Minibinder edits against a ribonuclease P protein component

The binder covered one face of the target's β-sheet, ran along a strand at the sheet's edge and reached the helices on either side. This surface mixed aliphatic and aromatic side chains with lysines and arginines. The target was the ribonuclease P protein component of a Campylobacterales bacterium, and the binder had 77 residues. All structures and effects on binding described here were predicted computationally, not measured in a laboratory.

Target sequence: MKTTKDFNRVYKNSKTVHTSQFVLFYQADIEEYKIGIVASKKVGNAICRNRAKRLLRSHFLNHIEQLKTGYYILVAKPSLLDSDYNRITKIFFNSFNRLNTMKQ

Starting binder: QSSLEKGRATITDLETGKSVEMDVFSIDVDGDRVSIPLGTKEELKKLLYRNYSSSSAKFKVKSDDKEIDFEFIELNQ

A model of the two together, with the target as the first chain:
Amino acid sequence: MKTTKDFNRVYKNSKTVHTSQFVLFYQADIEEYKIGIVASKKVGNAICRNRAKRLLRSHFLNHIEQLKTGYYILVAKPSLLDSDYNRITKIFFNSFNRLNTMKQ
Amino acid sequence: QSSLEKGRATITDLETGKSVEMDVFSIDVDGDRVSIPLGTKEELKKLLYRNYSSSSAKFKVKSDDKEIDFEFIELNQ
Repeated sequence: MKTTKDFNRVYKNSKTVHTSQFVLFYQADIEEYKIGIVASKKVGNAICRNRAKRLLRSHFLNHIEQLKTGYYILVAKPSLLDSDYNRITKIFFNSFNRLNTMKQ
Repeated sequence: QSSLEKGRATITDLETGKSVEMDVFSIDVDGDRVSIPLGTKEELKKLLYRNYSSSSAKFKVKSDDKEIDFEFIELNQ
């Protein structure tokens, strides 16, 4: 197991934003886009979890051209499924700004 | 988050059913710990014998009595 170095890189180079609908984690130390999309049983059954993951994927990809490279982890919360799509778009934009992930 | 913790979990590829035990790190979500694979994407690629360049891969991550769906997407620009 050679992951102590990898854990230290994650710890040193990552930030997290918590919202009511999702958690967004960003690690800045790579020069490509890598995305993890997560749903737990708290979100619901398999149908609910798949829908939550698709919503997160859609929102992330809609912003990707404006985002810096890095490793992004998006974790669904239950309320994501009951939230207005356009409202979630605005919350993502604010979250990306809070993480300093926007280009320029 | 000062509480990032290293741990171990069983990662199961939902397409093949193959499993591996590997290190994870945890993110706090409303008081619950959510475990994310720690380590390189190359390790996952080798275990799964897959090409990740333009497609997603779906996993179950089980640590203790908790289980999450994890979808990995790798994009090149």

Each trial applied edits to the parent sequence, meaning the best binder up to that point, and was compared with it.

Trial 1. D69Y/I73D changed the binder's fifth strand. Asp69 had formed salt bridges with target Arg49 and Lys53, while Ile73 had rested against target Ile35 and Arg57. Predicted affinity decreased. Tyr69 lost both bridges and a backbone hydrogen bond to target Ala39, whereas Asp73 gained a bridge to Arg57. That gain probably could not offset removing an acid from a basic patch and placing one beside Ile35.

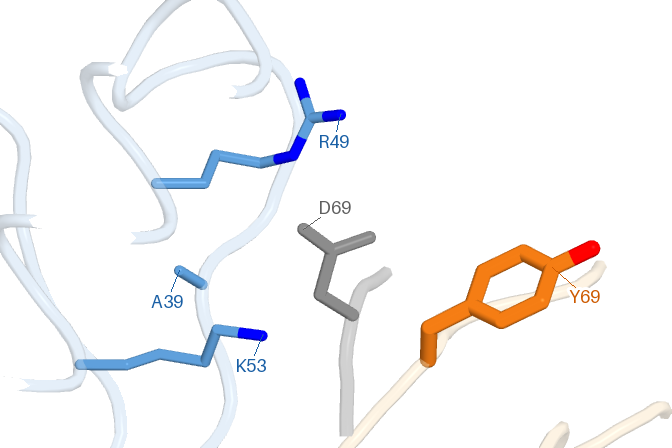
D69Y near target Ala39, Arg49 and Lys53, with the old side chain gray, the new one orange and target residues blue. Here and below, any dashes link polar atoms that lie close in one sampled model; the discussion ignores those that don't recur across predictions.

Trial 2. In K6R/F70N, Lys6 of the binder's first strand had touched target Phe7, and Phe70 of the fifth had covered target Gly36 and Val38. The variant ranked far lower. Arg6 kept Phe7 and added target Thr4, but Asn70 only grazed the sheet. Losing a broad ring over the side-chain-free glycine was the likelier cause, although neither edit was tested alone.

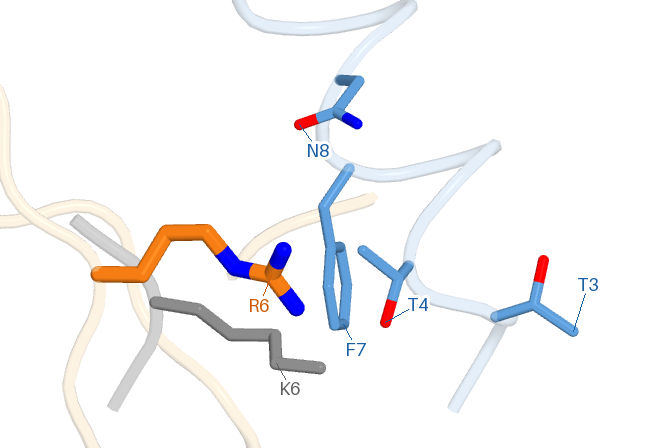
K6R beside target Thr3, Thr4, Phe7 and Asn8.

Trial 3. V29M/E71Y replaced second-strand Val29, which had contacted target Val23 and Lys77, and fifth-strand Glu71, which had bridged to target Arg57. Predicted affinity decreased sharply. Met29 traded Lys77 for target Val75. Tyr71 lay against Arg57 without a charge to offer, and its backbone hydrogen bond moved from target Ile37 to Ile35. Binder Asp69 also lost its bond to target Ala39, suggesting disturbed strand pairing.

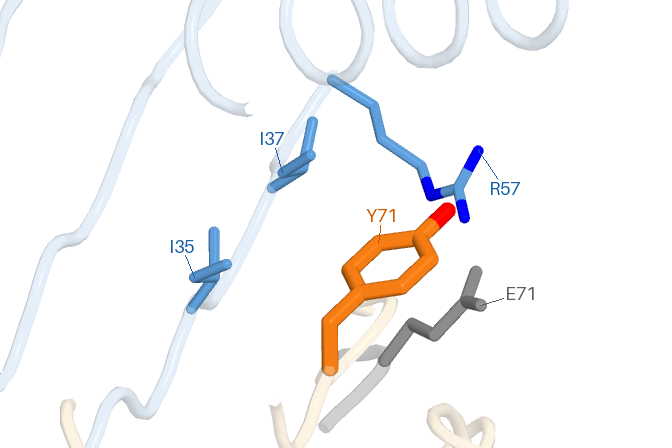
E71Y with target Ile35, Ile37 and Arg57, the old binder laid onto the new pose.

Trial 4. K60S/I73E removed fourth-strand Lys60, which had sat near the like-charged target Arg49, and Ile73, which had contacted target Ile35 and Arg57. The result was inferior by the score. Ser60 had no lasting contact, and Glu73 bridged to Arg57. Both acids tried at position 73 had now made that bridge in lower-ranked designs, so a hydrophobic side chain probably suited Ile35 better.

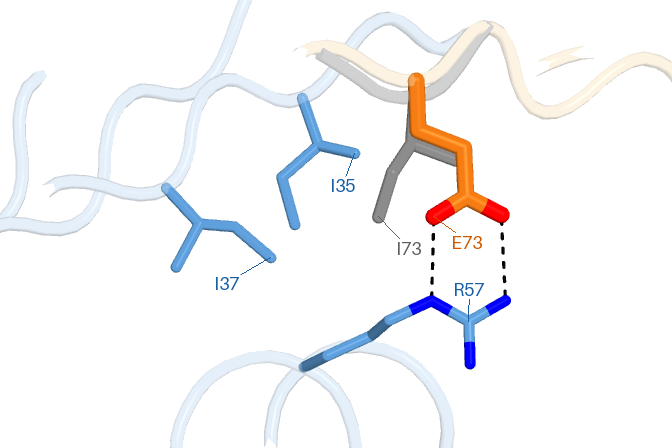
I73E among target Ile35, Ile37 and Arg57.

Trial 5. D23K/V34R altered the binder's second and third strands. Asp23 had hydrogen-bonded to target Thr3, and Val34 had lightly brushed target Val38 and Val75. This design ranked far lower. It could not be placed reliably on the target, so no new contacts could be read. Added positive charge may have been unwelcome on a basic protein, especially a long arginine facing two valines.

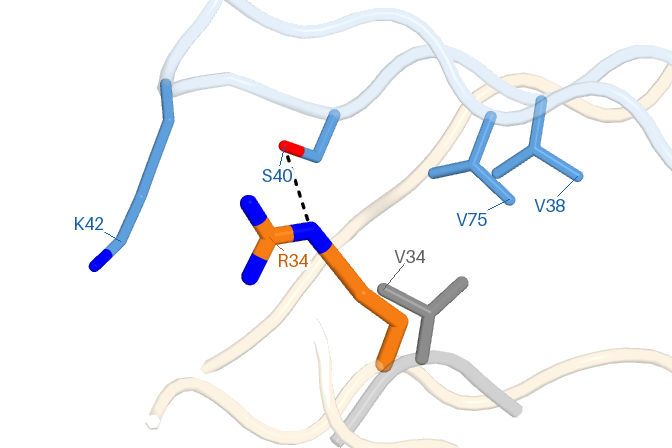
V34R with target Val38, Ser40, Lys42 and Val75.

Trial 6. F25I/K41Y exchanged the binder's second-strand Phe25, which had lain against target Phe7 and Val10, and its helical Lys41, which had lacked a regular partner. Predicted affinity went down. Ile25 kept Val10 but lost Phe7, while Tyr41 reached target Lys34 and Tyr71. The lost contact between aromatic rings plausibly outweighed the new packing.

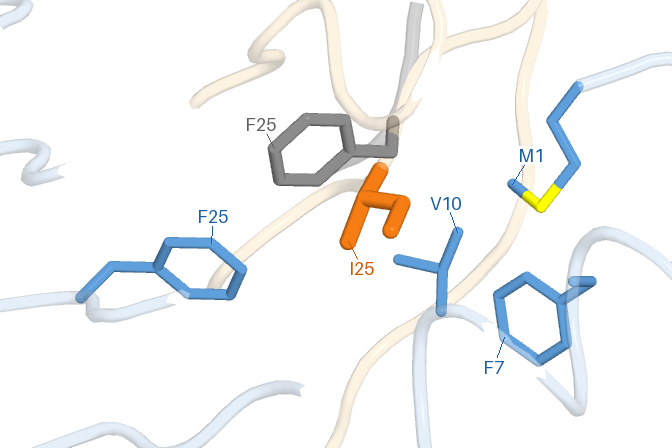
F25I near target Phe7, Val10 and Phe25.

Trial 7. L38E/I68A involved loop residue Leu38, in marginal contact with target Val10, and fifth-strand Ile68, which had met target Val38 and Ser40. The ranking was essentially unchanged. The binder shifted, leaving Glu38 just within reach of target Asn8 and Ala68 on Ser40 alone. New hydrogen bonds to target Ser40 and Lys42 may have balanced the lost packing. The parent sequence was retained.

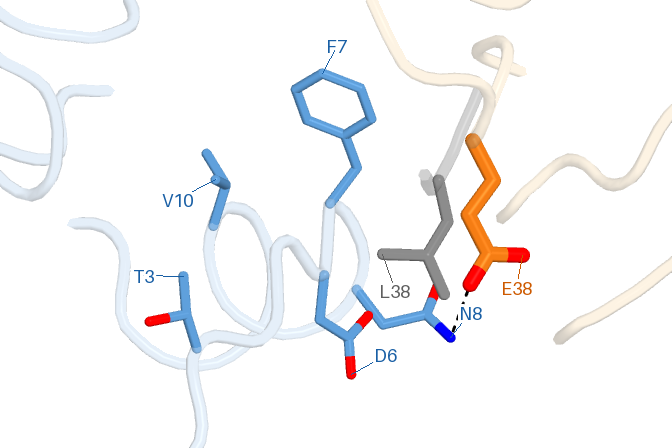
L38E near target Asp6, Phe7, Asn8 and Val10.

Trial 8. V34M/K60R lengthened Val34, which had skimmed target Val38 and Val75, and replaced Lys60, close to target Arg49. By the score, the pair was inferior. Met34 settled against Val75, Arg60 preserved the like-charge approach, and binder Phe25 lost target Val10. The contacts gave no clear explanation, though methionine may have been too long for the space.

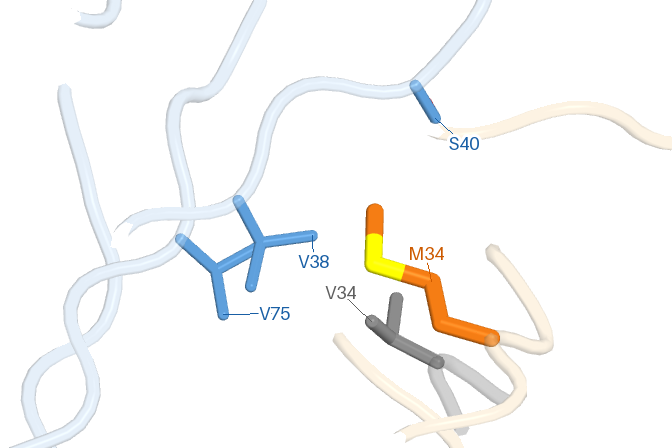
V34M facing target Val38, Ser40 and Val75.

Trial 9. I68V/D69Q changed neighbors on the fifth strand. Ile68 had touched target Val38 and Ser40, and Asp69 had paired with target Arg49 and Lys53. Predicted affinity decreased. Val68 kept both partners, but Gln69 made only a hydrogen bond to Lys53, losing the salt bridges and the backbone bond to target Ala39. A neutral amide seemed a poor substitute for a carboxylate between two positive charges.

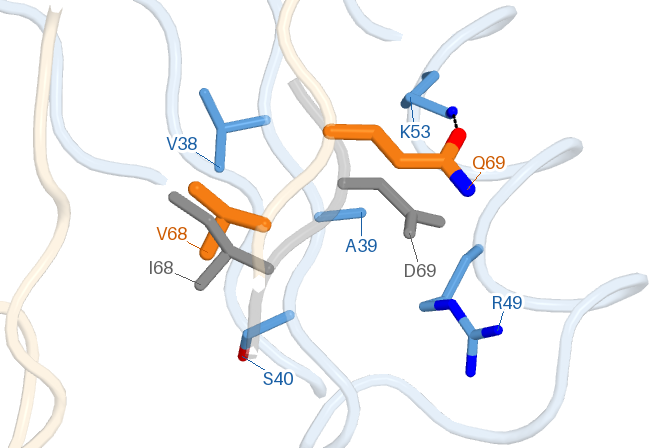
I68V/D69Q with target Val38, Ala39, Ser40, Arg49 and Lys53.

Trial 10. F72K/E74D replaced fifth-strand Phe72 and loop residue Glu74. Both had touched target Lys34, the glutamate through a salt bridge, and Glu74 had also been near target Glu32. The design ranked much lower, and its position on the target was too uncertain to assign contacts. Repulsion between Lys72 and target Lys34 was one possible cause.

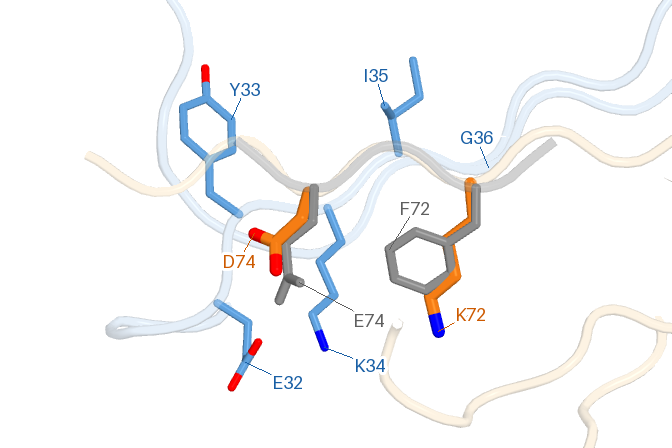
F72K/E74D alongside target Glu32, Tyr33, Lys34, Ile35 and Gly36.

Trial 11. Q1Y/E71Q changed terminal Gln1, which had no consistent contact, and Glu71, the salt-bridge partner of target Arg57. The variant was inferior by the score. Tyr1 also found no partner, while Gln71 hydrogen-bonded to Arg57 but lost the backbone bond to target Ile37. Together with trial 3, this suggested that the charge at position 71 helped hold the strands together.

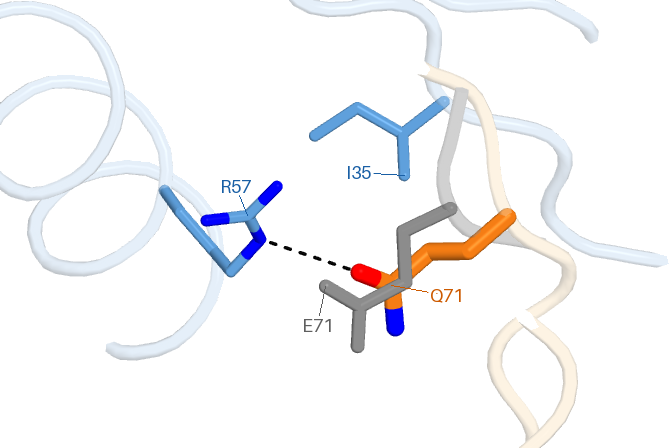
E71Q with target Ile35 and Arg57, the old binder laid onto the new pose.

Trial 12. D32E/K41R kept both charges. Third-strand Asp32 had bridged to target Lys42, and the binder's Lys41 had made no stable contact. Predicted affinity increased, and this became the parent sequence. Binder Glu32 still touched Lys42 but hydrogen-bonded to target Ser40 instead of forming the bridge, while Arg41 just reached the target's own Glu32. The longer acid may have fitted better, but the two contributions were not separated.

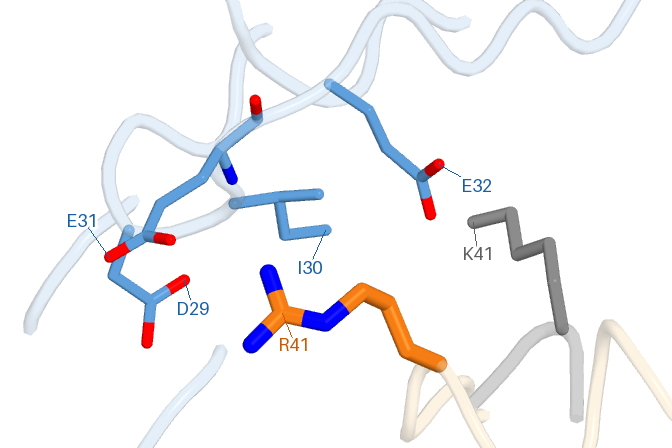
K41R near target Asp29, Ile30, Glu31 and Glu32, the old binder laid onto the new pose.

Trial 13. R41V/F72P removed Arg41, which had grazed target Glu32, and Phe72, which in this parent sequence had rested on target Tyr71. The score showed no real difference, and the edits were not kept. Val41 had no lasting partner, Pro72 brushed target Ile35 and Gly36, and binder Glu71 gained contact with target Lys53. Neither the arginine nor the ring appeared essential.

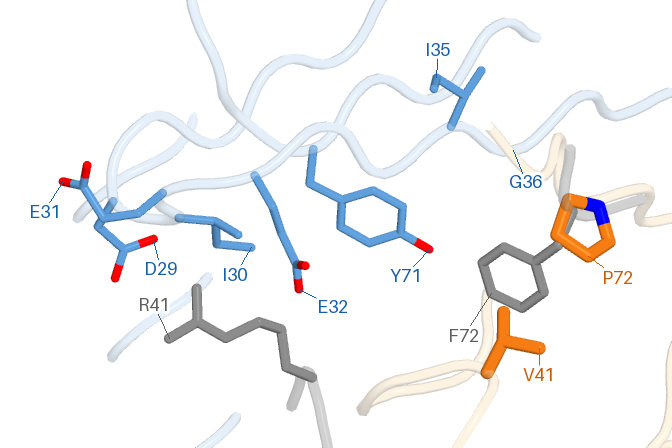
R41V/F72P with target Glu32, Ile35, Gly36 and Tyr71.

Trial 14. Q1E/F25Y altered Gln1, by then hydrogen-bonded to the backbone of target Ser14, and Phe25, which had contacted target Phe7, Val10 and Phe25. It ranked lower. Glu1 lost the bond, and Tyr25 kept Phe7 but exchanged the other two partners for target Tyr11. Binder Asp23 also let go of target Thr3. The added hydroxyl may have suited this nonpolar cluster poorly.

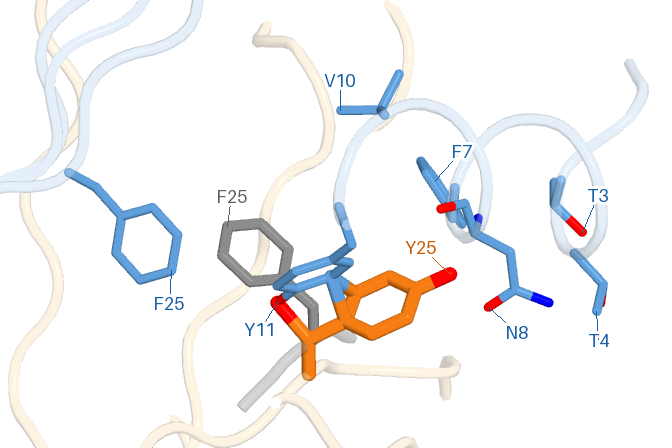
F25Y among target Phe7, Val10, Tyr11 and Phe25.

Trial 15. I68V/E74I shortened Ile68, which had lain on target Val38 and Ser40, and replaced Glu74, which no longer had a steady partner. The design was superior by the score and became the parent sequence. Val68 kept both contacts and Ile74 made none, but binder Ile36 and the Pro37 backbone now engaged target Tyr71. The benefit was probably indirect. Val68 had also appeared in trial 9, which pointed to D69Q as the liability there.

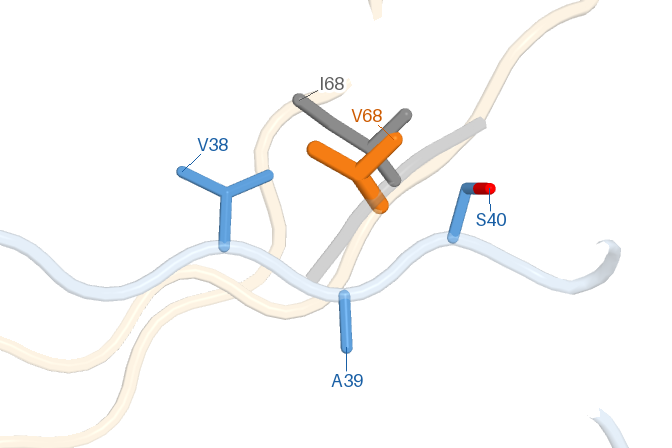
I68V against target Val38, Ala39 and Ser40.

Trial 16. D28L/D69Y removed two acids: second-strand Asp28, which had been in faint contact with target His18, and Asp69, still bridged to target Arg49 and Lys53. Predicted affinity fell. Leu28 remained peripheral. Tyr69 kept the backbone bond to target Ala39 this time and leaned on target Lys41 and Arg49. The lost salt bridges, common to every replacement of Asp69, were the likeliest reason.

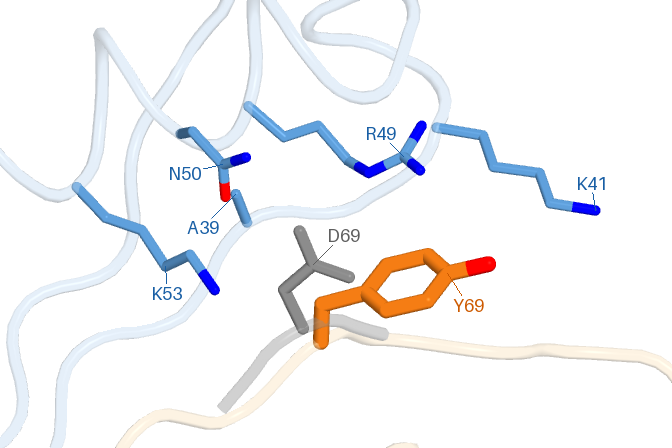
D69Y with target Ala39, Lys41, Arg49 and Lys53.

Trial 17. K6P/D23N replaced Lys6, which had touched target Phe7, and Asp23, which had hydrogen-bonded to target Thr3. The pair ranked higher and was carried into the parent sequence. Pro6 stayed on Phe7, while Asn23 only skimmed Thr3. Binder Ile27 regained target Phe25, Leu38 reached target Val10, and the Gly39 backbone bonded to target Gln27, although some other packing was lost. Proline's compact, uncharged ring may have suited Phe7, but neither edit was isolated.

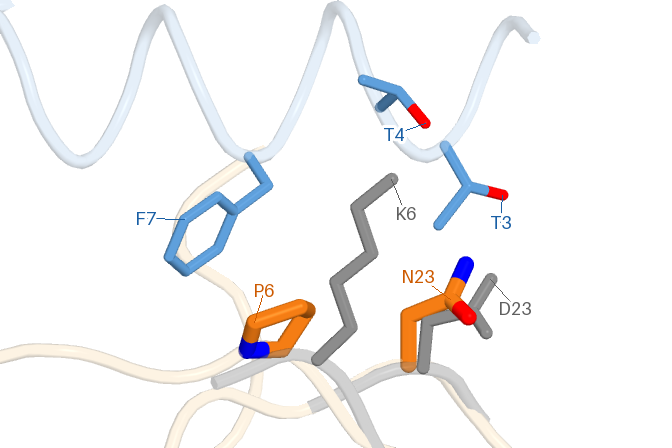
K6P/D23N beside target Thr3, Thr4 and Phe7.

Trial 18. L44M/S55V changed helical Leu44, which had sat against target Lys34 and Tyr71, and loop residue Ser55, which had hydrogen-bonded to target Arg57. Predicted affinity dropped steeply. Neither new residue held a contact, and binder Leu38 moved off target Phe7 and Val10. Valine lacked serine's hydroxyl, and flexible methionine may have fitted less snugly than leucine, so either edit could have been responsible.

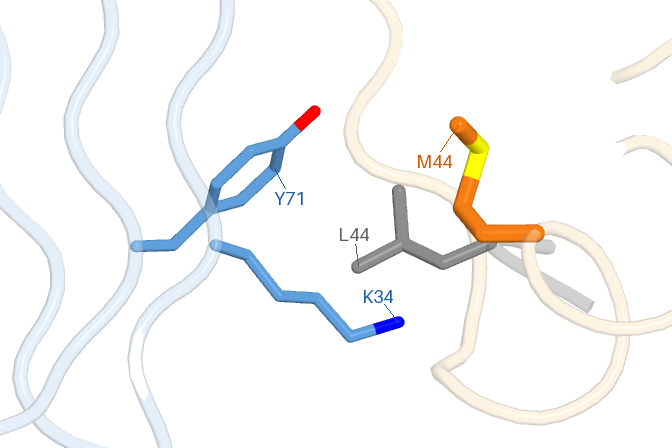
L44M near target Lys34 and Tyr71.

The best design came from trial 17 and combined K6P/D23N/D32E/K41R/I68V/E74I. It ranked far higher than the starting binder, and its interface was predicted with confidence.

Final binder: QSSLEPGRATITDLETGKSVEMNVFSIDVDGERVSIPLGTREELKKLLYRNYSSSSAKFKVKSDDKEVDFEFIILNQ

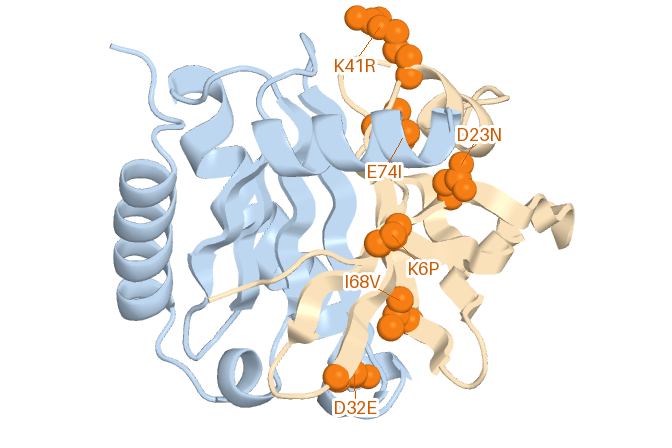
The whole final complex, with the target pale blue, the binder pale orange and side chains that differ from the start as orange spheres.

The predictions favored a binder strand paired with the backbone of target Ile35, Ile37 and Ala39. Along it, they favored acids at binder positions 69 and 71, facing the basic patch of target Arg49, Lys53 and Arg57. Between and beyond these, they favored phenylalanine at 70 over target Gly36 and Val38, and isoleucine at 73 against target Ile35.

Elsewhere, the best design placed Phe25 and Pro6 on target Phe7, valines at 29 and 34 on the sheet, and Leu44 against target Lys34 and Tyr71. Binder Glu32 and Ser55 supplied hydrogen bonds to target Ser40 and Arg57. Positions 41, 68 and 72 accepted some smaller side chains.

Since all edits came in pairs, advice on single positions remained an inference. The predictions argued against neutralizing 69 or 71, putting an acid at 73, replacing the phenylalanines at 25 and 70, and adding positive charge at 23, 34 or 72. A new salt bridge did not by itself signal higher predicted affinity when it came at the cost of a hydrophobic side chain.